The starting design is a nanobody that lies across strands and loops of an RNA-binding S4 domain-containing protein from Clostridia, touching it with all three CDRs and part of its framework. The poses and binding effects described here all come from computation, not experiment.

The target sequence is MTHEVSVRPPFIRLDALLKLCNLVQSGGEAKTLIQEGQVCLNGAICTERSKKIREGDVVILGDELIRVSFHEAE

The starting nanobody is QVQLQESGGGLVQAGGSLRLSCVASGRITDSIIMVWFRQAPGKERKFVAAIRAGGTDYAESVKGRFTISRDNAKNTVHLQMNSLKPEDTAVYYCHSYHTRTRAQYWGKGTQVTVSS

Folding the sequences together gives this model.
Amino acid sequence: MTHEVSVRPPFIRLDALLKLCNLVQSGGEAKTLIQEGQVCLNGAICTERSKKIREGDVVILGDELIRVSFHEAE
Amino acid sequence: QVQLQESGGGLVQAGGSLRLSCVASGRITDSIIMVWFRQAPGKERKFVAAIRAGGTDYAESVKGRFTISRDNAKNTVHLQMNSLKPEDTAVYYCHSYHTRTRAQYWGKGTQVTVSS
Repeated sequence: MTHEVSVRPPFIRLDALLKLCNLVQSGGEAKTLIQEGQVCLNGAICTERSKKIREGDVVILGDELIRVSFHEAE
Repeated sequence: QVQLQESGGGLVQAGGSLRLSCVASGRITDSIIMVWFRQAPGKERKFVAAIRAGGTDYAESVKGRFTISRDNAKNTVHLQMNSLKPEDTAVYYCHSYHTRTRAQYWGKGTQVTVSS
């Protein structure tokens, strides 16, 4: 499944992104998945839950593909 | 263990076309996502396109100009690049990701240079 997510700039944390996509139920679940090496960022395993994700990045978890776009807050 | 080899890069004038190929040493199954990335000099590697059983995905900067496809009989993924621009100049990398095992492999890259 592809998730194209609109978020506020300048970035979203990797753990927050997984929660926003409903791929995890909590920050603790996100932390576990990320630190266990289940998340691929731009073709490399990423174990940093606080990694900043920006437009142009691709995140893969299992068969889920996630990309972000930014919207301006008023 | 999967090995990936890209080919088809080269020098082309703006407005031209190139077709990249990535040959995998193993079968490209429904559990594999094939991805093209590119890296311009001095810049971070960026997503270009992906193909998987569920379909294709493209970076916004290439939509309508690039097409990713696969030939499962030849274990090959292609990137057809049309209407090339100087900003498309980069090393293009083929990447495979197995959705169940999380095995990942990279090709060595192929240079694409678009002159104005």

Residues are numbered sequentially along each chain, not by an antibody scheme. In the binder, CDR1's Ile33 rests on target Ile60, while CDR2's Arg52 and Asp57 hydrogen-bond near the target's N-terminus. CDR3 spreads over target Gln38, Cys40, Gly43, Ile60, Gly62 and Asp63. Framework residues Phe37, Phe47 and Trp106 together cover target Asn42, Gly43, Val58 and Arg67.

The first mutant, R52P, is predicted to bind about as well as the start, which remains the running best. Binder Arg52 hydrogen-bonds to target Thr2 and the backbones of Met1 and Asp63, whereas proline only grazes Thr2. Binder Asp57 also trades its Thr2 bond for packing on target Arg67. These polar contacts appear to contribute little overall.

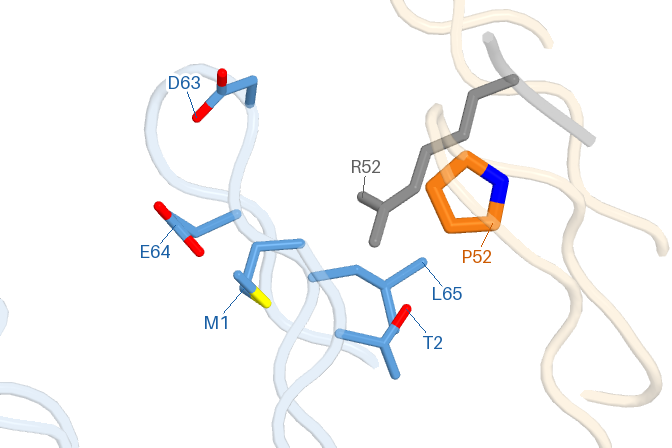
R52P near target Met1, Thr2 and Asp63, with the old side chain gray, the new one orange and target residues blue. The close-ups each come from a single predicted structure, whose polar contacts are dashed; some don't hold up in repeat predictions, and the text doesn't count them.

Combining D57G and Y97I gives worse predicted binding. Binder Asp57 had bonded to target Thr2, and Tyr97 had covered target Cys40 and Ile60. The mutant has no reliable pose, and the two changes cannot be judged separately.

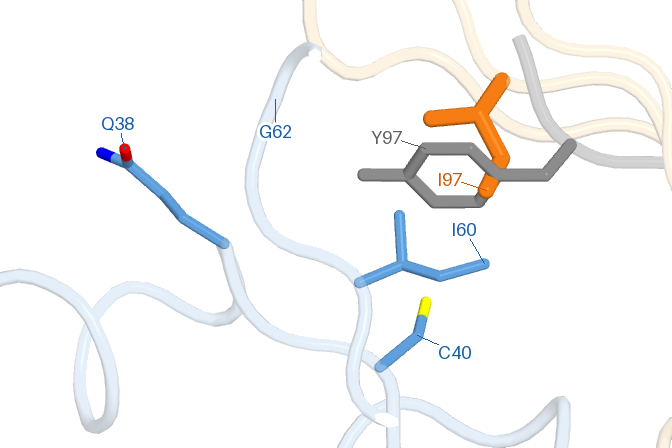
Y97I with target Gln38, Cys40, Ile60 and Gly62.

D57N alone is also predicted to bind worse, again with an uncertain pose. Asparagine keeps the size of the aspartate that met target Thr2 and can still hydrogen-bond, so the missing negative charge may be what matters.

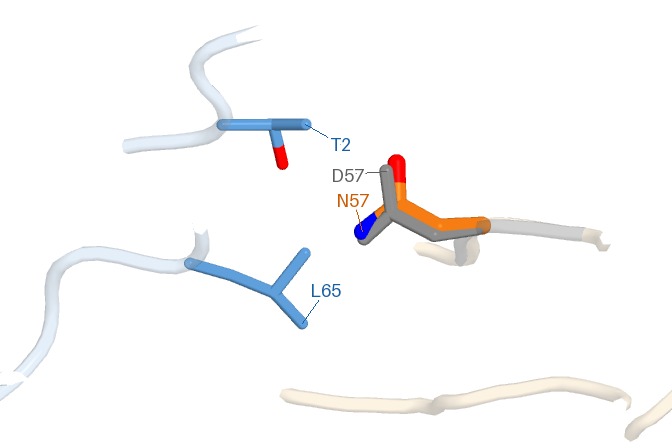
D57N, laid onto the earlier design's pose, beside target Thr2 and Leu65.

With Q104M, predicted binding improves, and this mutant becomes the running best. The CDR3 glutamine only skims the target loop, while methionine settles against its Gly43, Ala44 and Ile45. A flexible, nonpolar side chain probably suits this patch better than an amide. Binder Thr99 also gains a hydrogen bond to target Asp63.

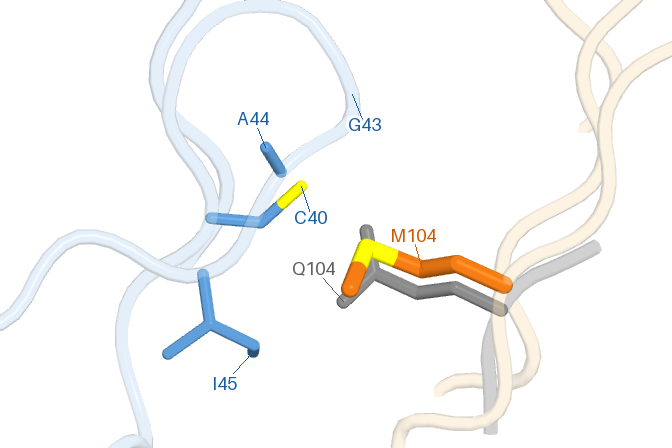
Q104M beside target Cys40, Gly43, Ala44 and Ile45.

R52S leaves predicted binding essentially unchanged and is not kept. Serine makes none of the arginine's contacts, and binder Asp57 and Thr99 lose their hydrogen bonds to the target. However, Asp57 forms a salt bridge with target Arg67, which may compensate.

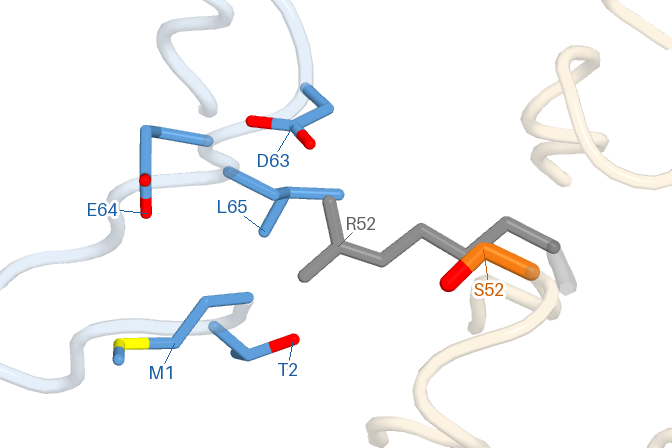
R52S near target Met1, Thr2 and Asp63.

The I33Y mutant is predicted to bind better and is carried forward. Isoleucine packs only on target Ile60; tyrosine extends to Leu65 and hydrogen-bonds to the backbones of Met1 and Asp63. Its ring and hydroxyl seem well matched to a hydrophobic patch with a polar edge. The binder's Arg52 and Asp57 give up their bonds to the target's N-terminal residues and form salt bridges with target Asp63 and Arg67, respectively.

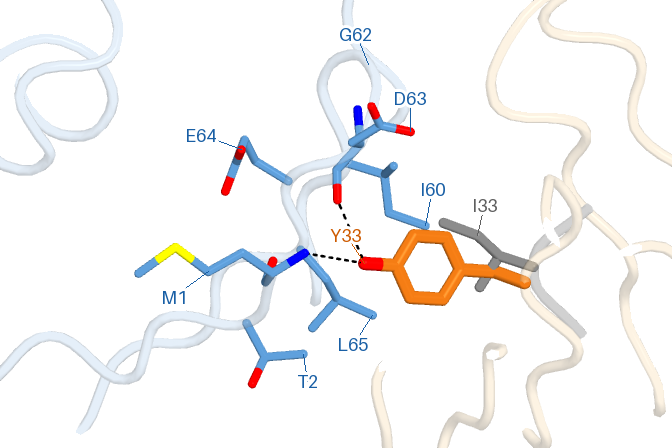
I33Y among target Met1, Ile60, Asp63 and Leu65.

R52H with D57E is predicted to bind far worse. Histidine loses the salt bridge to target Asp63, although glutamate keeps the one to Arg67 and bonds to Thr2. A bridge from binder Lys63 to target Glu4 also disappears. Either the lost charge pairs or the longer acid could be responsible.

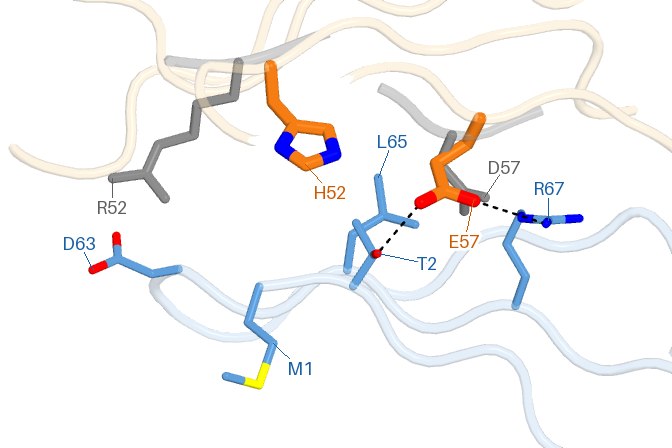
R52H and D57E with target Thr2, Asp63 and Arg67.

Together, G55S and Y58R improve predicted binding, and both join the running best. Binder position 55 has no stable target contact before or after, and position 58 keeps its backbone hydrogen bond to target Arg67. The contacts do not explain the gain or assign it to either change.

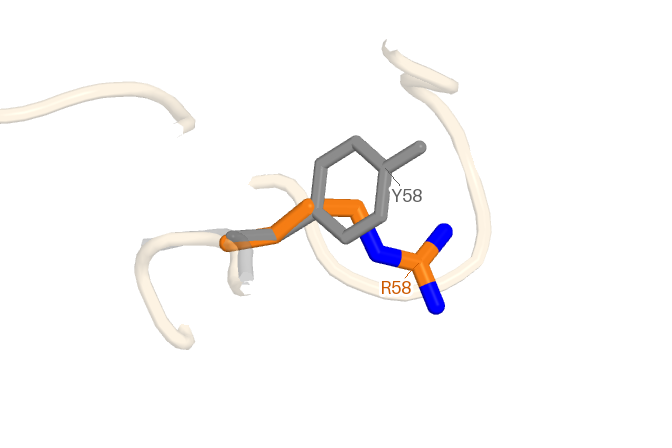
Y58R, with no target residue close enough to be drawn.

A53G weakens predicted binding. Neither residue has a lasting target contact, though binder Thr99 stops packing on target Asp63. Glycine may loosen CDR2, an indirect effect that the contacts cannot establish.

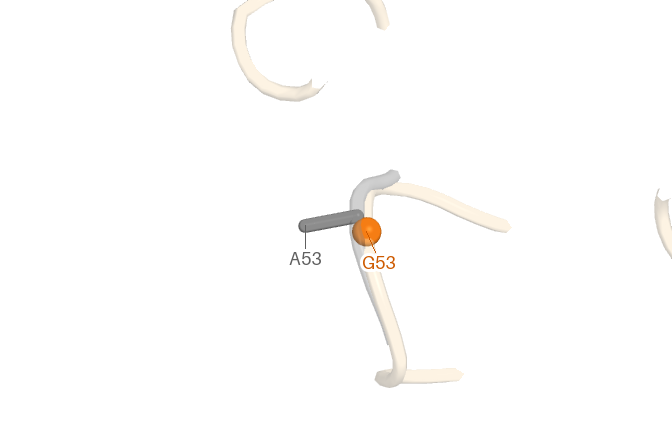
A53G, with no target residue near enough to show.

For R52K, predicted binding is about level, so arginine stays. Lysine preserves the salt bridge to target Asp63, although neither it nor binder Thr99 now packs on that residue. Either positive side chain appears adequate.

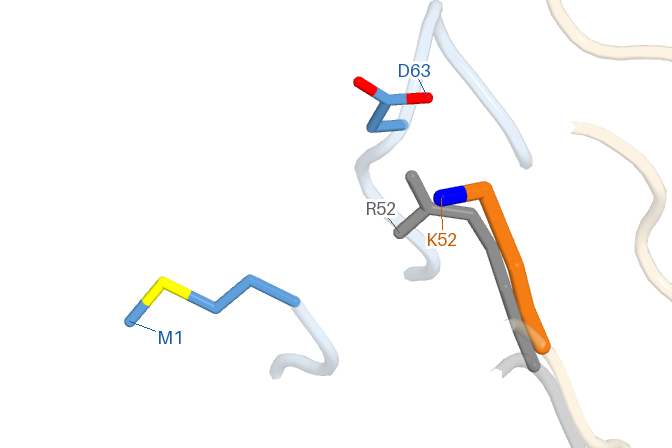
R52K beside target Met1 and Asp63.

The mutant carrying S55A and R102Y is predicted to bind much worse. Binder position 55 still lacks a steady contact. In CDR3, Arg102 had lain against target Gln38, whereas tyrosine merely brushes Gly62, and binder Met104 shifts from target Gly43 to Cys40. The contacts point toward position 102, though this pair cannot isolate it.

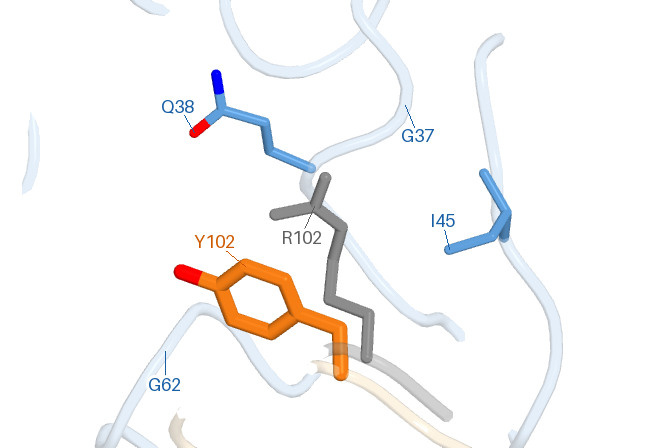
R102Y with target Gly37, Gln38, Ile45 and Gly62.

R102N by itself brings a large drop in predicted binding. The short, neutral asparagine hardly reaches target Gln38, and binder Thr99 loses its packing on target Asp63. Arginine's length, charge or both seem important here.

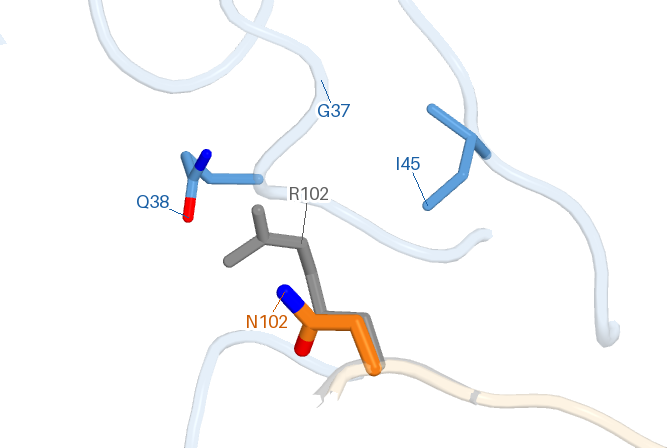
R102N near target Gly37, Gln38 and Ile45.

H95K is likewise predicted to bind far worse, and yields no dependable pose. Binder His95 lies against target Gly43, where the absence of a side chain lets a flat ring approach the backbone. A flexible, charged lysine plausibly fits poorly there.

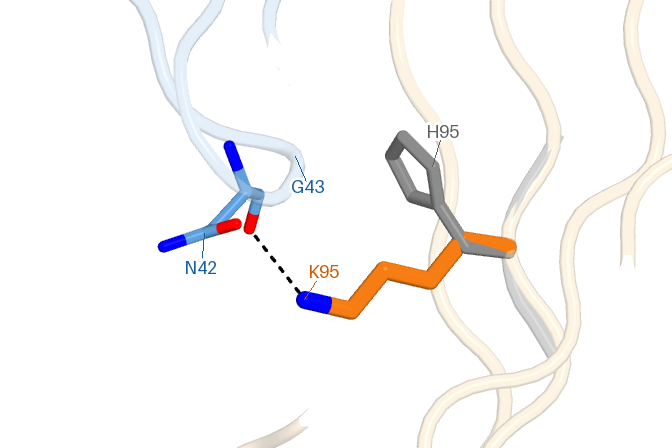
H95K beside target Asn42 and Gly43.

When Y33T is paired with R102V, predicted binding falls sharply. Threonine loses all the tyrosine's packing and backbone bonds, valine only grazes target Gly37 and Gln38, and binder Thr99 lets go of target Asp63. Both replacements look too short, but their shares of the loss are unknown.

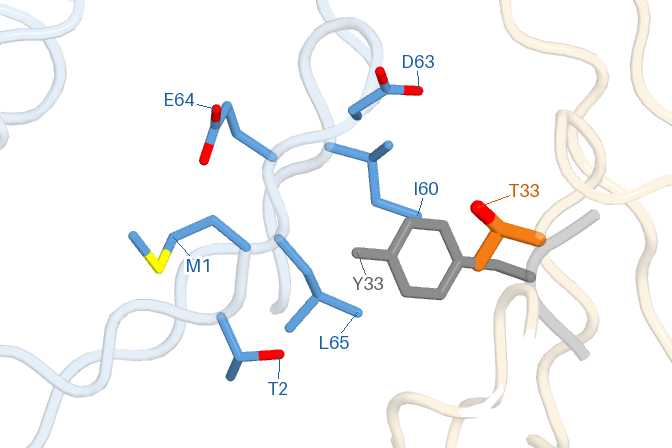
Y33T with target Met1, Ile60, Asp63 and Leu65.

On its own, R102Y is predicted to bind far worse. Tyrosine makes only glancing contact with target Gln38 and Gly62, so bulk evidently cannot replace arginine. This change is enough to account for the earlier loss alongside S55A.

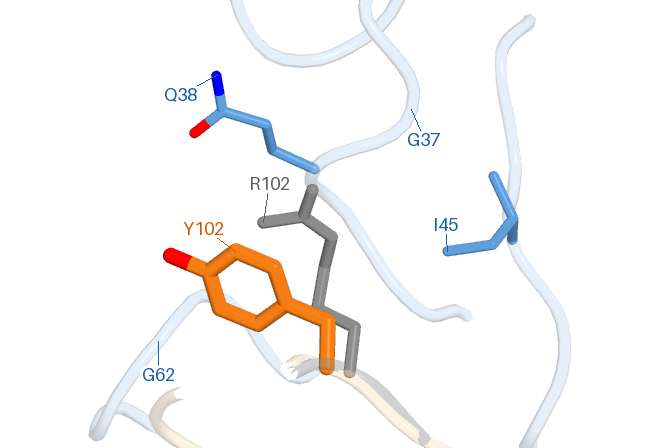
R102Y near target Gly37, Gln38 and Gly62.

Y97H with T99V is predicted to bind better, giving a new running best. Histidine keeps the tyrosine's contacts with target Cys40 and Ile60, and valine keeps the threonine's packing on Gly62 and Asp63 without its hydrogen bond. Binder Glu60 gains a salt bridge to target Arg67, Met104 moves from target Ile45 toward Cys40, and Arg52 stops packing on target Asp63. A subtle reseating may explain the gain, which cannot be credited to either change alone.

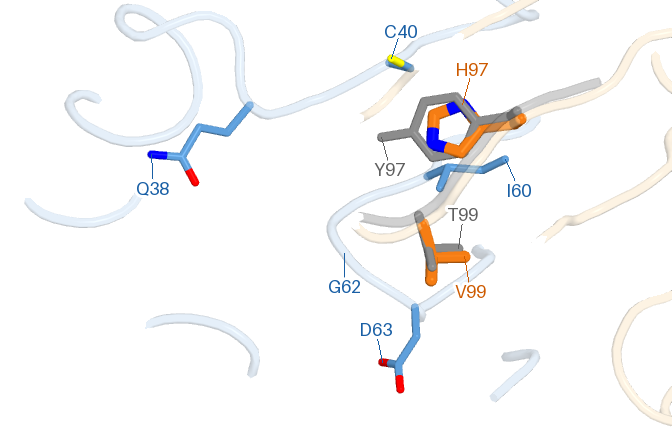
Y97H and T99V against target Cys40, Ile60, Gly62 and Asp63.

Y33L plus R52E makes predicted binding much worse. Leucine still packs on target Ile60 and Leu65 but cannot make the tyrosine's hydrogen bonds. Glutamate loses the bridge to target Asp63 and may be repelled by it. Binder Lys46 gains a bridge to target Asp57, but binder Glu60 and Arg102 release target Arg67 and Gln38, suggesting a wider disturbance.

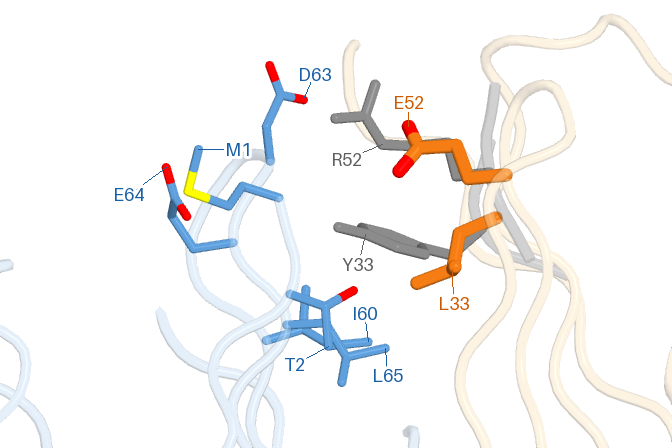
Y33L and R52E among target Met1, Ile60, Asp63 and Leu65.

The best design overall carries I33Y, G55S, Y58R, Y97H, T99V and Q104M. It has a confidently modelled interface and is predicted to bind far better than the start.

Its sequence is QVQLQESGGGLVQAGGSLRLSCVASGRITDSIYMVWFRQAPGKERKFVAAIRAGSTDRAESVKGRFTISRDNAKNTVHLQMNSLKPEDTAVYYCHSHHVRTRAMYWGKGTQVTVSS

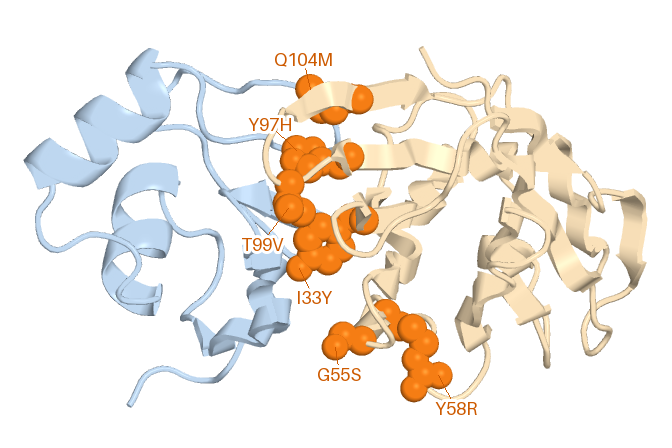
The final complex, with the target pale blue, the binder pale orange and side chains that differ from the start as orange spheres.

For this target, the predictions favor close packing bordered by well-placed polar groups. At binder position 33 they favor tyrosine, which covers target Ile60 and Leu65 while bonding to nearby backbone. In CDR3 they favor histidine at 95 against target Gly43, arginine at 102 along Gln38, and nonpolar methionine at 104 over Cys40, Gly43 and Ala44. His97 with Val99, and Ser55 with Arg58, are supported only as pairs. The framework aromatics at 37, 47 and 106 remain in contact but are untested.

The predictions also favor aspartate at binder position 57, which shares target Arg67 with binder Glu60. Position 52 is more forgiving: lysine serves as well as arginine opposite target Asp63, and proline and serine are tolerated before Tyr33 is introduced. The changes to avoid are asparagine at 57, glycine at 53, lysine at 95 and the tested replacements of Arg102. Smaller residues at 33, histidine or glutamate at 52, glycine or glutamate at 57 and isoleucine at 97 warrant caution, although their predicted losses arise only in combinations.